# Antibody Fv substitutions against ZNRF1

The target is the E3 ubiquitin-protein ligase ZNRF1 from Osteoglossocephalai.

Target sequence: MWKRIKVGFKCPVCSKSVASNEMEVHFIMCLSKPRLSYNDDVLARDAGECVICLEELQQGDTIARLPCLCIYHKSCIDSWFEINRSCPEHPSD

Starting Fv, numbered sequentially along each chain: VH: EVQLQQSGTVLARPGASVKMSCEASGYINEYAVVHWVKQRPGQGLEWIGAIVPNLGIISYIQKFKGKAKLTAVTSTTSVYMELSSLTNEDSAVYYCTLVNYGEGFDYWGQGTLVTVSA VL: EIVLTQSPVTLSVTPGDSVSLSCRASRDIGDELHWFQQTSHESPRLLIKYASELQSGIPSRFSGSGSGTDFTLSINSVETEDFGMYFCQQIGDTSITFGGGTKLEIK

Predicted structure:
């Protein structure tokens, strides 16, 4: 879940670099903030096209699976949610 | 819908310890976080710390390190807070609040009143 | 170390009045401010998350606005059940902070 990186550990929820002595408190805070949730995963087999970047979803890609079951490259959906609140293919509001 | 039931009023003497409980019912996400908050009469809310019961991760604000101890029993969805070396300053209502992963602070217990007097 | 400063400390109004409550953060927190209501001797209740998102089950007379350091909770046409304490909250990197509260009381 946590990945060691050059400047510390990378948070599995928000992807921020976190000092090792602050990992647990940081995780608690990330788990406590209400955000659009998705499940990240590593794609087990090729799955067509990410609608955000128009590139293929290939085996081994890090992906996000939304509650609506749509999947995207994790980096693509994270960037999308910086300015949007809903799934690119299931807009609400 | 989650409901939180807290243990009853505690009357304690200075120097004693008290252990209070927070029992959750309803759907509890595996990454749920239980936070504890202190409210003295006529004062605002003060965050004490939090526990992720299923992961055993605990954090306290510095003021409450050594004062408060959080524990959990994952099989019963019960969380406990123990306050040690009680003083008059510990007299307050203590709330537990549960955050299911991806949701806000939606669920609050009814509070446990602790009164410390000689 | 975020400090949240609420004003006014007390606001006396008559039912039917519209009011605004202020919360100022000591530094830019984007939209990461939440509002709670505490009526009588009950536990707090979440009203608004992320400055403006109304929580499910909260009447539409409540609304929130602001970003950065200045935030406002508005109540359009105060009802008798609205009297009580209002707190703003920020979830920081290592701690959670609440404002000192605004008491909304009947005039």
């Amino acid at each position: 879940m946590w990945k060691r990186i050059k400047v510390g550990f990378k948070c599995p929820v928000c992807s921020k670099s976190v000092a090792s002595n602050e990992m647990e408190v940081h995780f608690i805070m990330c788990l406590s903030k209400p955000r659009l949730s998705y499940n990240d995963d590593v794609l087990a087999r090729d799955a067509g096209e990410c609608v955000i970047c128009l590139e293929e979803l290939q085996q081994g890609d890090t992906i996000a699976r939304l509650p609506c079951l749509c999947i995207y490259h994790k980096s693509c959906i994270d960037s999308w949610f910086e300015i949007n609140r809903s799934c690119p293919e299931h807009p609400s509001d | 819908e989650v409901q939180l039931q807290q243990s009853g009023t505690v009357l304690a003497r200075p120097g004693a310890s008290v252990k209070m409980s927070c029992e959750a019912s309803g759907y509890i996400n595996e990454y749920a976080v239980v936070h504890w908050v202190k409210q003295r009469p006529g004062q605002g809310l003060e965050w004490i710390g939090a526990i992720v019961p299923n992961l055993g991760i605990i954090s306290y604000i510095q003021k409450f390190k050594g004062k408060a101890k959080l524990t959990a029993v994952t099989s019963t969805t019960s969380v406990y807070m123990e306050l040690s070396s009680l003083t008059n300053e510990d007299s307050a209502v203590y709330y537990c609040t549960l955050v299911n992963y991806g949701e806000g602070f939606d669920y609050w217990g009814q509070g446990t009143l602790v009164t410390v007097s000689a | 170390e975020i400090v949240l400063t609420q004003s006014p400390v007390t606001l006396s109004v008559t039912p039917g009045d519209s009011v605004s409550l202020s919360c100022r953060a000591s530094r830019d927190i984007g939209d990461e401010l939440h509002w709670f209501q505490q009526t009588s001797h009950e536990s707090p209740r979440l009203l608004i998350k992320y400055a403006s998102e109304l929580q499910s089950g909260i009447p539409s007379r409540f609304s929130g606005s602001g970003s950065g350091t200045d935030f406002t909770l508005s109540i359009n046409s105060v009802e008798t059940e609205d009297f009580g304490m209002y707190f703003c909250q920020q979830i920081g990197d290592t701690s959670i902070t609440f404002g000192g509260g605004t008491k909304l009381e009947i005039k």

All structures and outcomes here are computed predictions, with nothing measured at the bench.

## Round 1: heavy-chain A50F + G102V, light-chain I91T

Computed binding falls sharply, and the starting design remains the current lead. Light-chain Ile91 originally rests against target Met29 and Lys33, while heavy-chain Ala50 and Gly102 only graze the target. Added bulk or lost hydrophobic contact could be responsible, but the variant has no reliable pose to inspect.

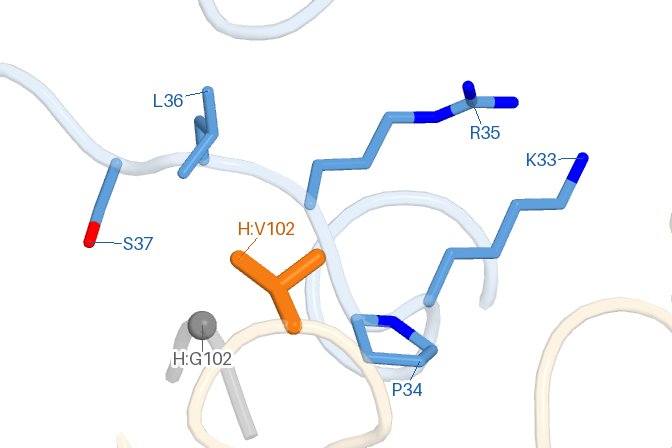
Heavy-chain G102V overlaid on the earlier pose, with the old side chain gray, the new orange and target Lys33 through Ser37 blue. Dashes in these pictures mark polar contacts in a single prediction; the text goes by what most predictions agree on, which may be fewer bonds.

## Round 2: heavy-chain A50E + S59G + G102R, light-chain Y50L

This variant is predicted to bind far more weakly and cannot be placed with confidence. Light-chain Tyr50 had hydrogen-bonded to the backbone of target Pro34, which a leucine side chain cannot do. Heavy-chain S59G also removes a side chain that met target Val25.

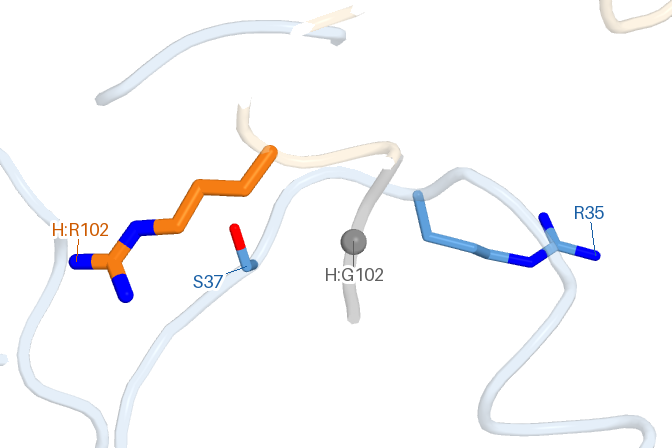
Heavy-chain G102R on the earlier pose, near target Arg35 and Ser37.

## Round 3: heavy-chain Y31L + Y101W, light-chain I91V + I96E

These substitutions are expected to reduce affinity greatly. Both heavy-chain tyrosines had contacted target Leu31, and both light-chain isoleucines target Met29. A glutamate beside that methionine may bury a charge, though no dependable pose confirms this.

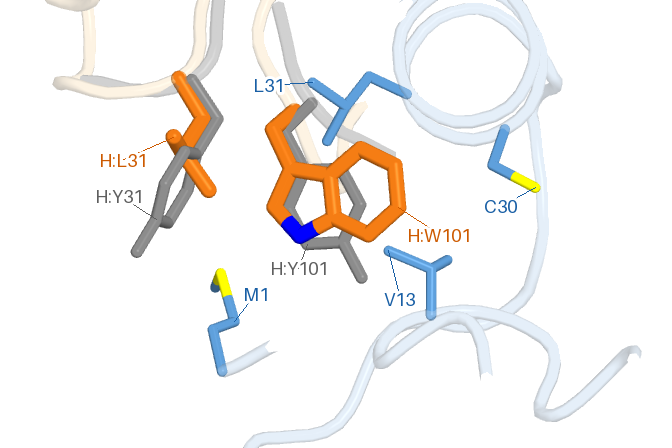
Heavy-chain Y101W + Y31L on the earlier pose, with target Met1, Val13, Cys30 and Leu31.

## Round 4: heavy-chain I58R, light-chain S95T + I96V

Predicted affinity is about unchanged, so the lead stays. The shorter light-chain Val96 largely loses hold of target Met29, and the other two positions remain peripheral. A new backbone hydrogen bond between heavy-chain Gly102 and target Arg35 may compensate.

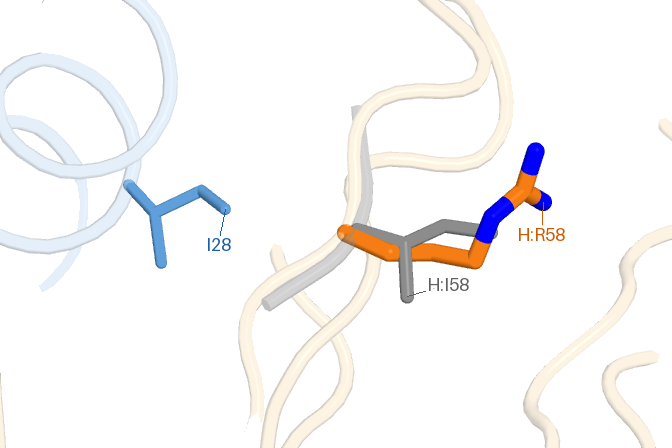
Heavy-chain I58R near target Ile28, with the old binder overlaid on the new pose.

## Round 5: heavy-chain G104V, light-chain I91L + S95I

Computed binding goes down. Of these positions, only light-chain Ile91 had substantial contacts, with target Met29 and Lys33. Leucine keeps its hydrophobicity but changes its branching; without a trustworthy pose, the cause stays open.

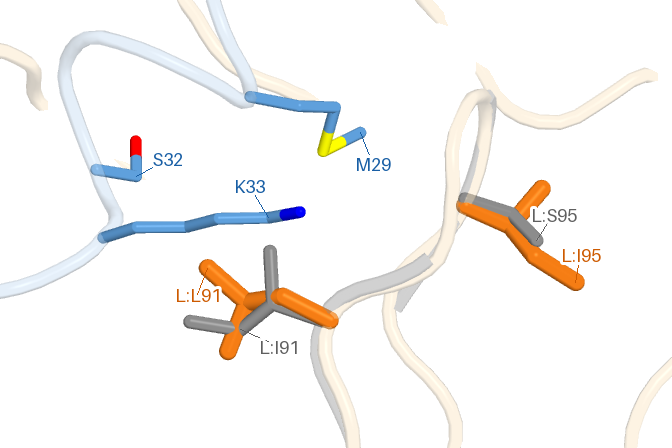
Light-chain I91L + S95I on the earlier pose, with target Met29, Ser32 and Lys33.

## Round 6: heavy-chain V52I + Y101Q, light-chain D93E + T94S

The variant is predicted to bind more tightly and becomes the current lead. Heavy-chain Ile52 now nestles against target Ile28, which valine hardly reached. Heavy-chain Gln101 keeps the contact with target Leu31 and adds hydrogen bonds to target Arg35 and the Ile83 backbone. The longer light-chain Glu93 forms a salt bridge with target Lys16, while light-chain Ser94 loosens from target Val25. Any of the gains could contribute.

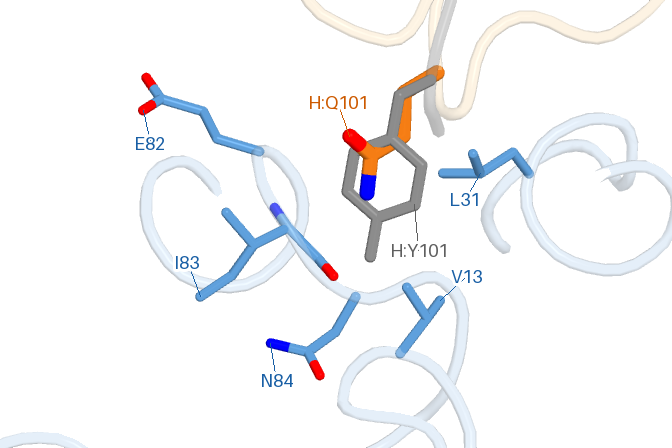
Heavy-chain Y101Q in the new pose, with target Val13, Leu31, Glu82, Ile83 and Asn84.

## Round 7: heavy-chain L55R + V99T + G102V, light-chain Y50N

Computed binding holds level, and the lead is kept. Heavy-chain Arg55 gives up target Phe27, and light-chain Asn50 loses the hydrogen bond to target Pro34. Heavy-chain Val102 trades the backbone bond with target Arg35 for contact with target Asp78. New contacts from heavy-chain Tyr31 to target Phe27 and Ile83 may offset the losses.

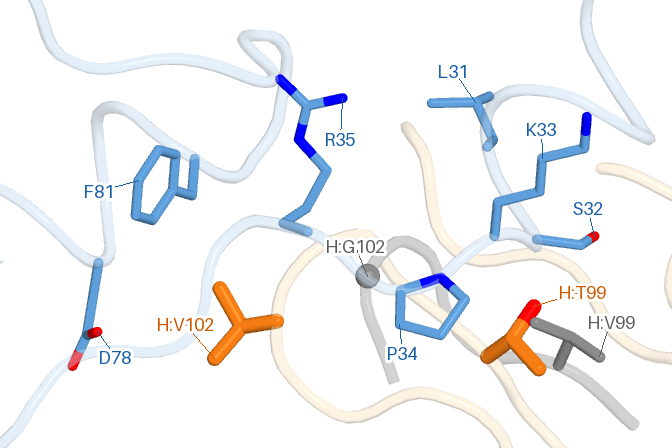
Heavy-chain G102V + V99T with target Leu31 through Arg35, Asp78 and Phe81.

## Round 8: heavy-chain I58D + V99H + G102D, light-chain E32Y

A large loss of affinity is predicted, with no convincing pose. Tyrosine cannot replace the salt bridge from light-chain Glu32 to target Lys33, and histidine may be too large where heavy-chain Val99 met target Ser32.

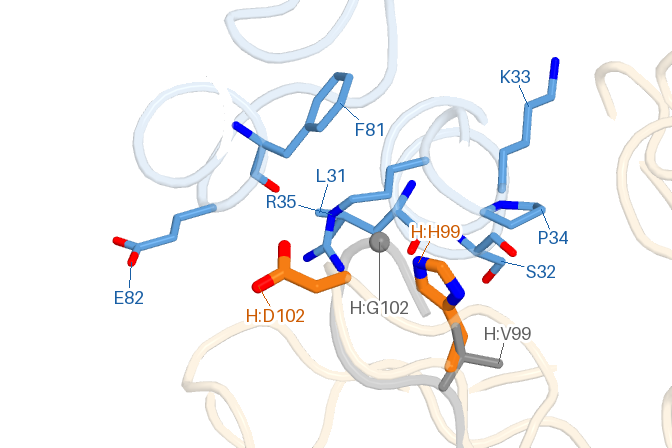
Heavy-chain V99H + G102D on the earlier pose, with target Leu31 through Arg35, Phe81 and Glu82.

## Round 9: heavy-chain I57T, light-chain Y50W + E53Q + S95N

Expected affinity scarcely moves, and the substitutions are not kept. Light-chain Trp50, another aromatic hydrogen-bond donor, preserves the bond to target Pro34. Light-chain Gln53 still bonds to target Ser37, and heavy-chain Thr57 still meets target Glu24 and Ile28.

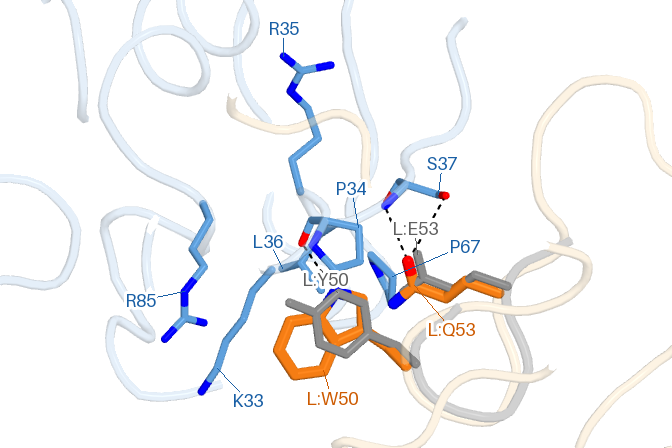
Light-chain Y50W + E53Q with target Lys33 through Ser37, Pro67 and Arg85.

## Round 10: heavy-chain N29S + N54G + E103D

Computed binding goes up, giving a new lead. Heavy-chain Ser29 hydrogen-bonds to target Glu82, where asparagine had no stable contact, and heavy-chain Tyr27 and Tyr31 join it there. Heavy-chain Asp103 makes a salt bridge with target Arg35, which glutamate only brushed, while heavy-chain Gly54 stays off the target. The gains apparently outweigh losses that include the bridge to target Lys16.

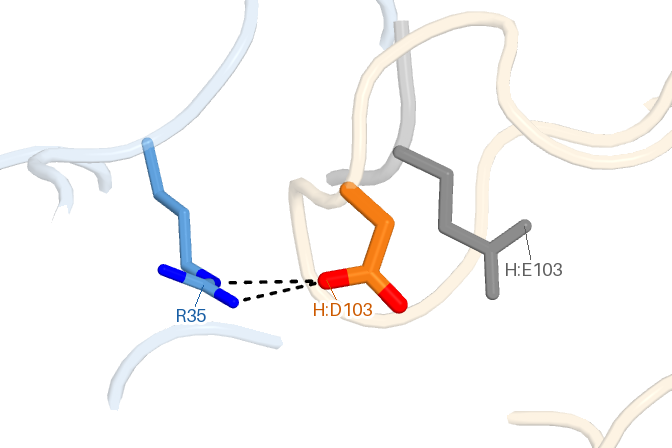
Heavy-chain E103D beside target Arg35.

## Round 11: heavy-chain I57W + I58F + S59F + D103E

This set is expected to reduce affinity. Heavy-chain Trp57 reaches target Trp2 and Met23 but leaves target Ile28. Restoring heavy-chain Glu103 forfeits the salt bridge with target Arg35, and two hydrogen bonds to target Glu82 disappear. Extra aromatic surface seems a poor exchange for these polar contacts.

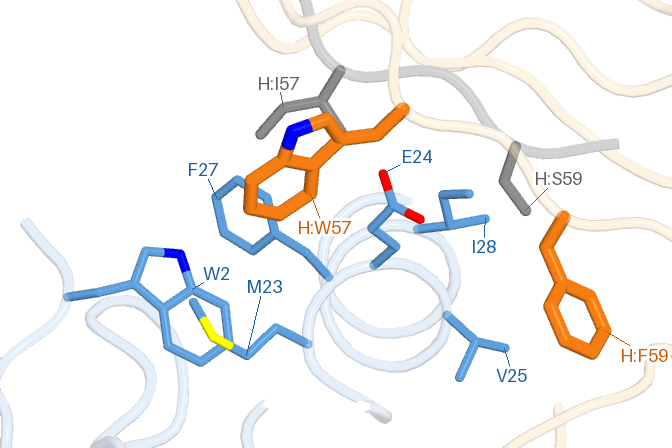
Heavy-chain I57W + S59F with target Trp2, Met23, Glu24, Val25, Phe27 and Ile28.

## Round 12: heavy-chain D103T, light-chain K49T + E93S + S95D

Tighter binding is predicted, and this becomes the current lead. Light-chain Thr49 keeps the contact with target Pro34 while removing a positive charge close to target Arg35. That relief may help explain why heavy-chain Thr103 can abandon the salt bridge. Heavy-chain Gly102 also gains a backbone hydrogen bond with target Phe81, while light-chain Ser93 and Asp95 stay marginal.

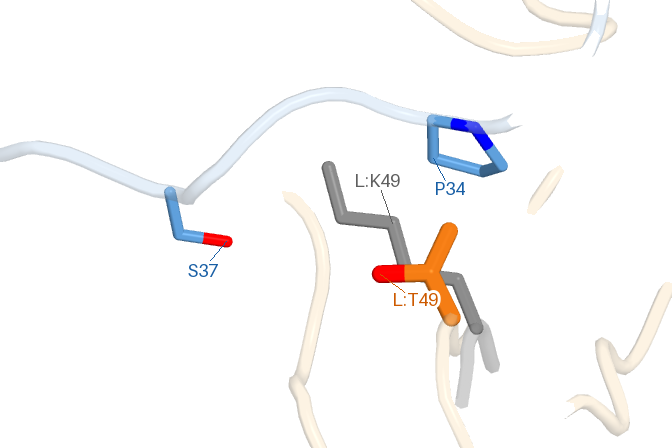
Light-chain K49T near target Pro34 and Ser37.

## Round 13: heavy-chain Y31W, light-chain T49H + Y50R

Computed binding drops steeply. Heavy-chain Trp31 loses tyrosine's contact with target Glu82, light-chain Arg50 loses the hydrogen bond to target Pro34, and the salt bridge to target Lys33 breaks. A new bond from light-chain His49 to target Ser37 appears insufficient.

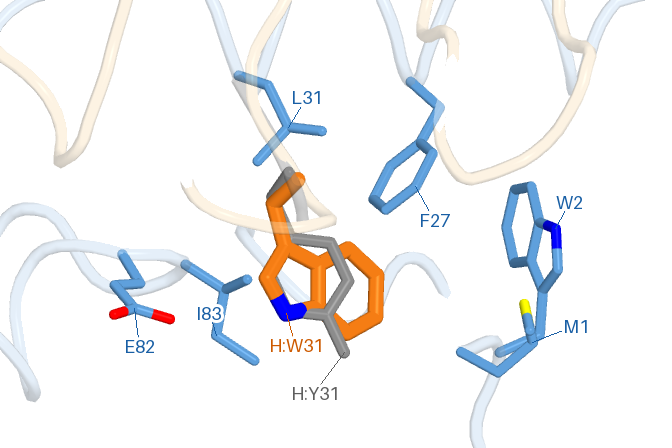
Heavy-chain Y31W with target Met1, Trp2, Phe27, Leu31, Glu82 and Ile83.

## Round 14: heavy-chain L55A + S59G, light-chain E32Y + I91W

The design is predicted to bind much more weakly. Light-chain Tyr32 loses target Lys33, light-chain Trp91 leaves target Met29, and heavy-chain Ala55 meets target Ile5 instead of Phe27. The pose shifts, perhaps to accommodate the tryptophan, and hydrogen bonds to target Glu82 are lost.

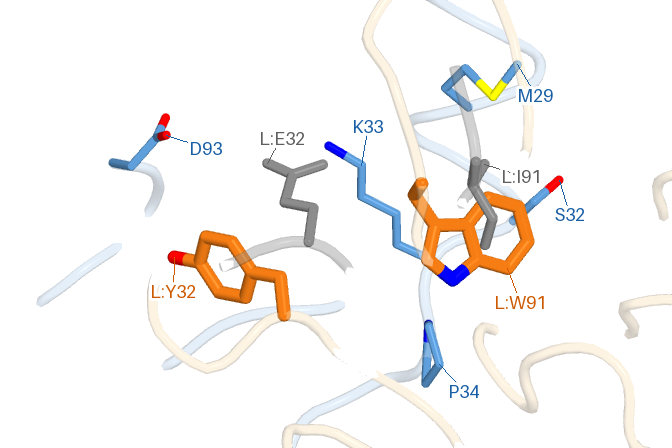
Light-chain I91W + E32Y with target Met29, Ser32, Lys33, Pro34 and Asp93.

## Round 15: heavy-chain S29D, light-chain Y50L + I91V

Expected affinity falls a long way, and no reliable pose emerges. Heavy-chain Asp29 could repel target Glu82, serine's former hydrogen-bond partner. The light-chain substitutions remove the donor to target Pro34 and shorten a side chain that met target Met29.

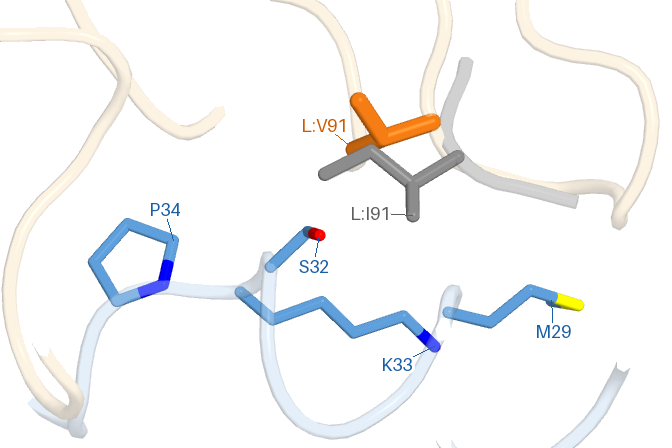
Light-chain I91V with target Met29, Ser32, Lys33 and Pro34.

## Round 16: heavy-chain L55Y + V99S, light-chain E32W + Y50M

Computed binding goes far down. Light-chain Trp32 and Met50 still touch target Lys33 and Pro34, but without the salt bridge and hydrogen bond, suggesting that contact alone is not enough. Heavy-chain Tyr55 moves from target Phe27 to Met1, and a new bond from heavy-chain Ser99 to the target Leu31 backbone does not rescue the set.

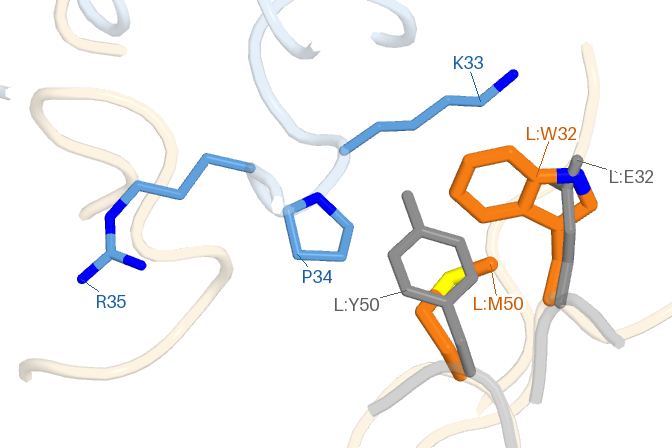
Light-chain Y50M + E32W with target Lys33, Pro34 and Arg35.

## Round 17: heavy-chain I57K + Q101W, light-chain H34V

These substitutions are expected to reduce affinity strongly. Heavy-chain Lys57 gains a salt bridge with target Glu24, but heavy-chain Trp101 lacks glutamine's hydrogen bond to target Glu82, and heavy-chain Ser29 loses its own. Light-chain Val34 no longer reaches target Pro34. The losses plausibly dominate.

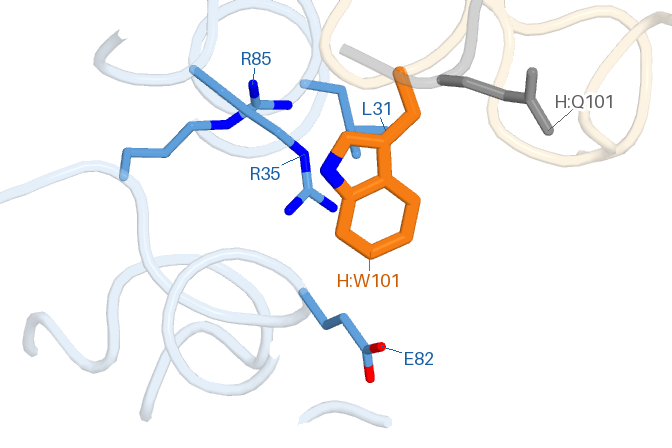
Heavy-chain Q101W in the new pose, with target Leu31, Arg35, Glu82 and Arg85.

## The resulting design

The round 12 lead is the best overall, with far higher predicted affinity than the start. It carries heavy-chain N29S + V52I + N54G + Y101Q + E103T and light-chain K49T + D93S + T94S + S95D.

Final sequence: VH: EVQLQQSGTVLARPGASVKMSCEASGYISEYAVVHWVKQRPGQGLEWIGAIIPGLGIISYIQKFKGKAKLTAVTSTTSVYMELSSLTNEDSAVYYCTLVNQGTGFDYWGQGTLVTVSA VL: EIVLTQSPVTLSVTPGDSVSLSCRASRDIGDELHWFQQTSHESPRLLITYASELQSGIPSRFSGSGSGTDFTLSINSVETEDFGMYFCQQIGSSDITFGGGTKLEIK

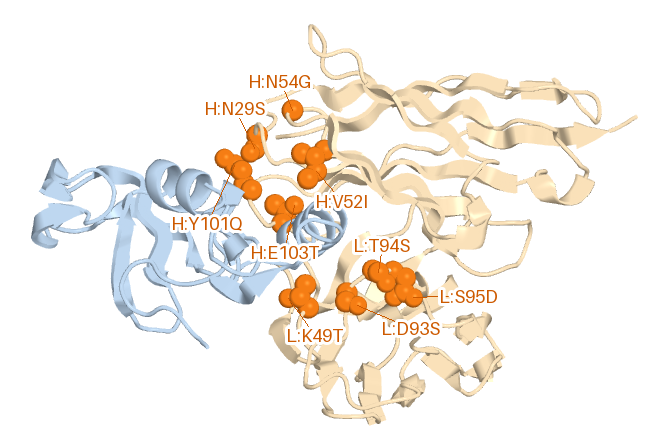
The final complex, with the target pale blue, the binder pale orange and changed side chains as orange spheres.

## What the predictions favor

Substitutions always come in groups here, so individual preferences are inferences.

Along target Phe27, Ile28, Met29 and Leu31, the predictions favor hydrophobic cover from heavy-chain Tyr31, Val33, Trp47 and Ile52 and light-chain Ile91 and Ile96. Heavy-chain positions 57 and 99 suit compact branched side chains, threonine included, and heavy-chain His35 hydrogen-bonds to target Ser32.

Target Glu82 is best served by neutral hydrogen-bond donors: heavy-chain Tyr27, Ser29 and Gln101. The target's Lys33 to Arg35 loop favors an acid at light-chain position 32, a small neutral residue at light-chain 49 and backbone pairing with heavy-chain Gly102. Tyrosine or tryptophan at light-chain 50 bonds to target Pro34, although asparagine is tolerated in one combination.

The predictions discourage replacing light-chain Glu32 or Ile91, since computed binding falls in every round that does so. They also caution against like charges beside target Arg35 or Glu82, and against bulky aromatics that add surface at the expense of the hydrogen bonds to target Glu82.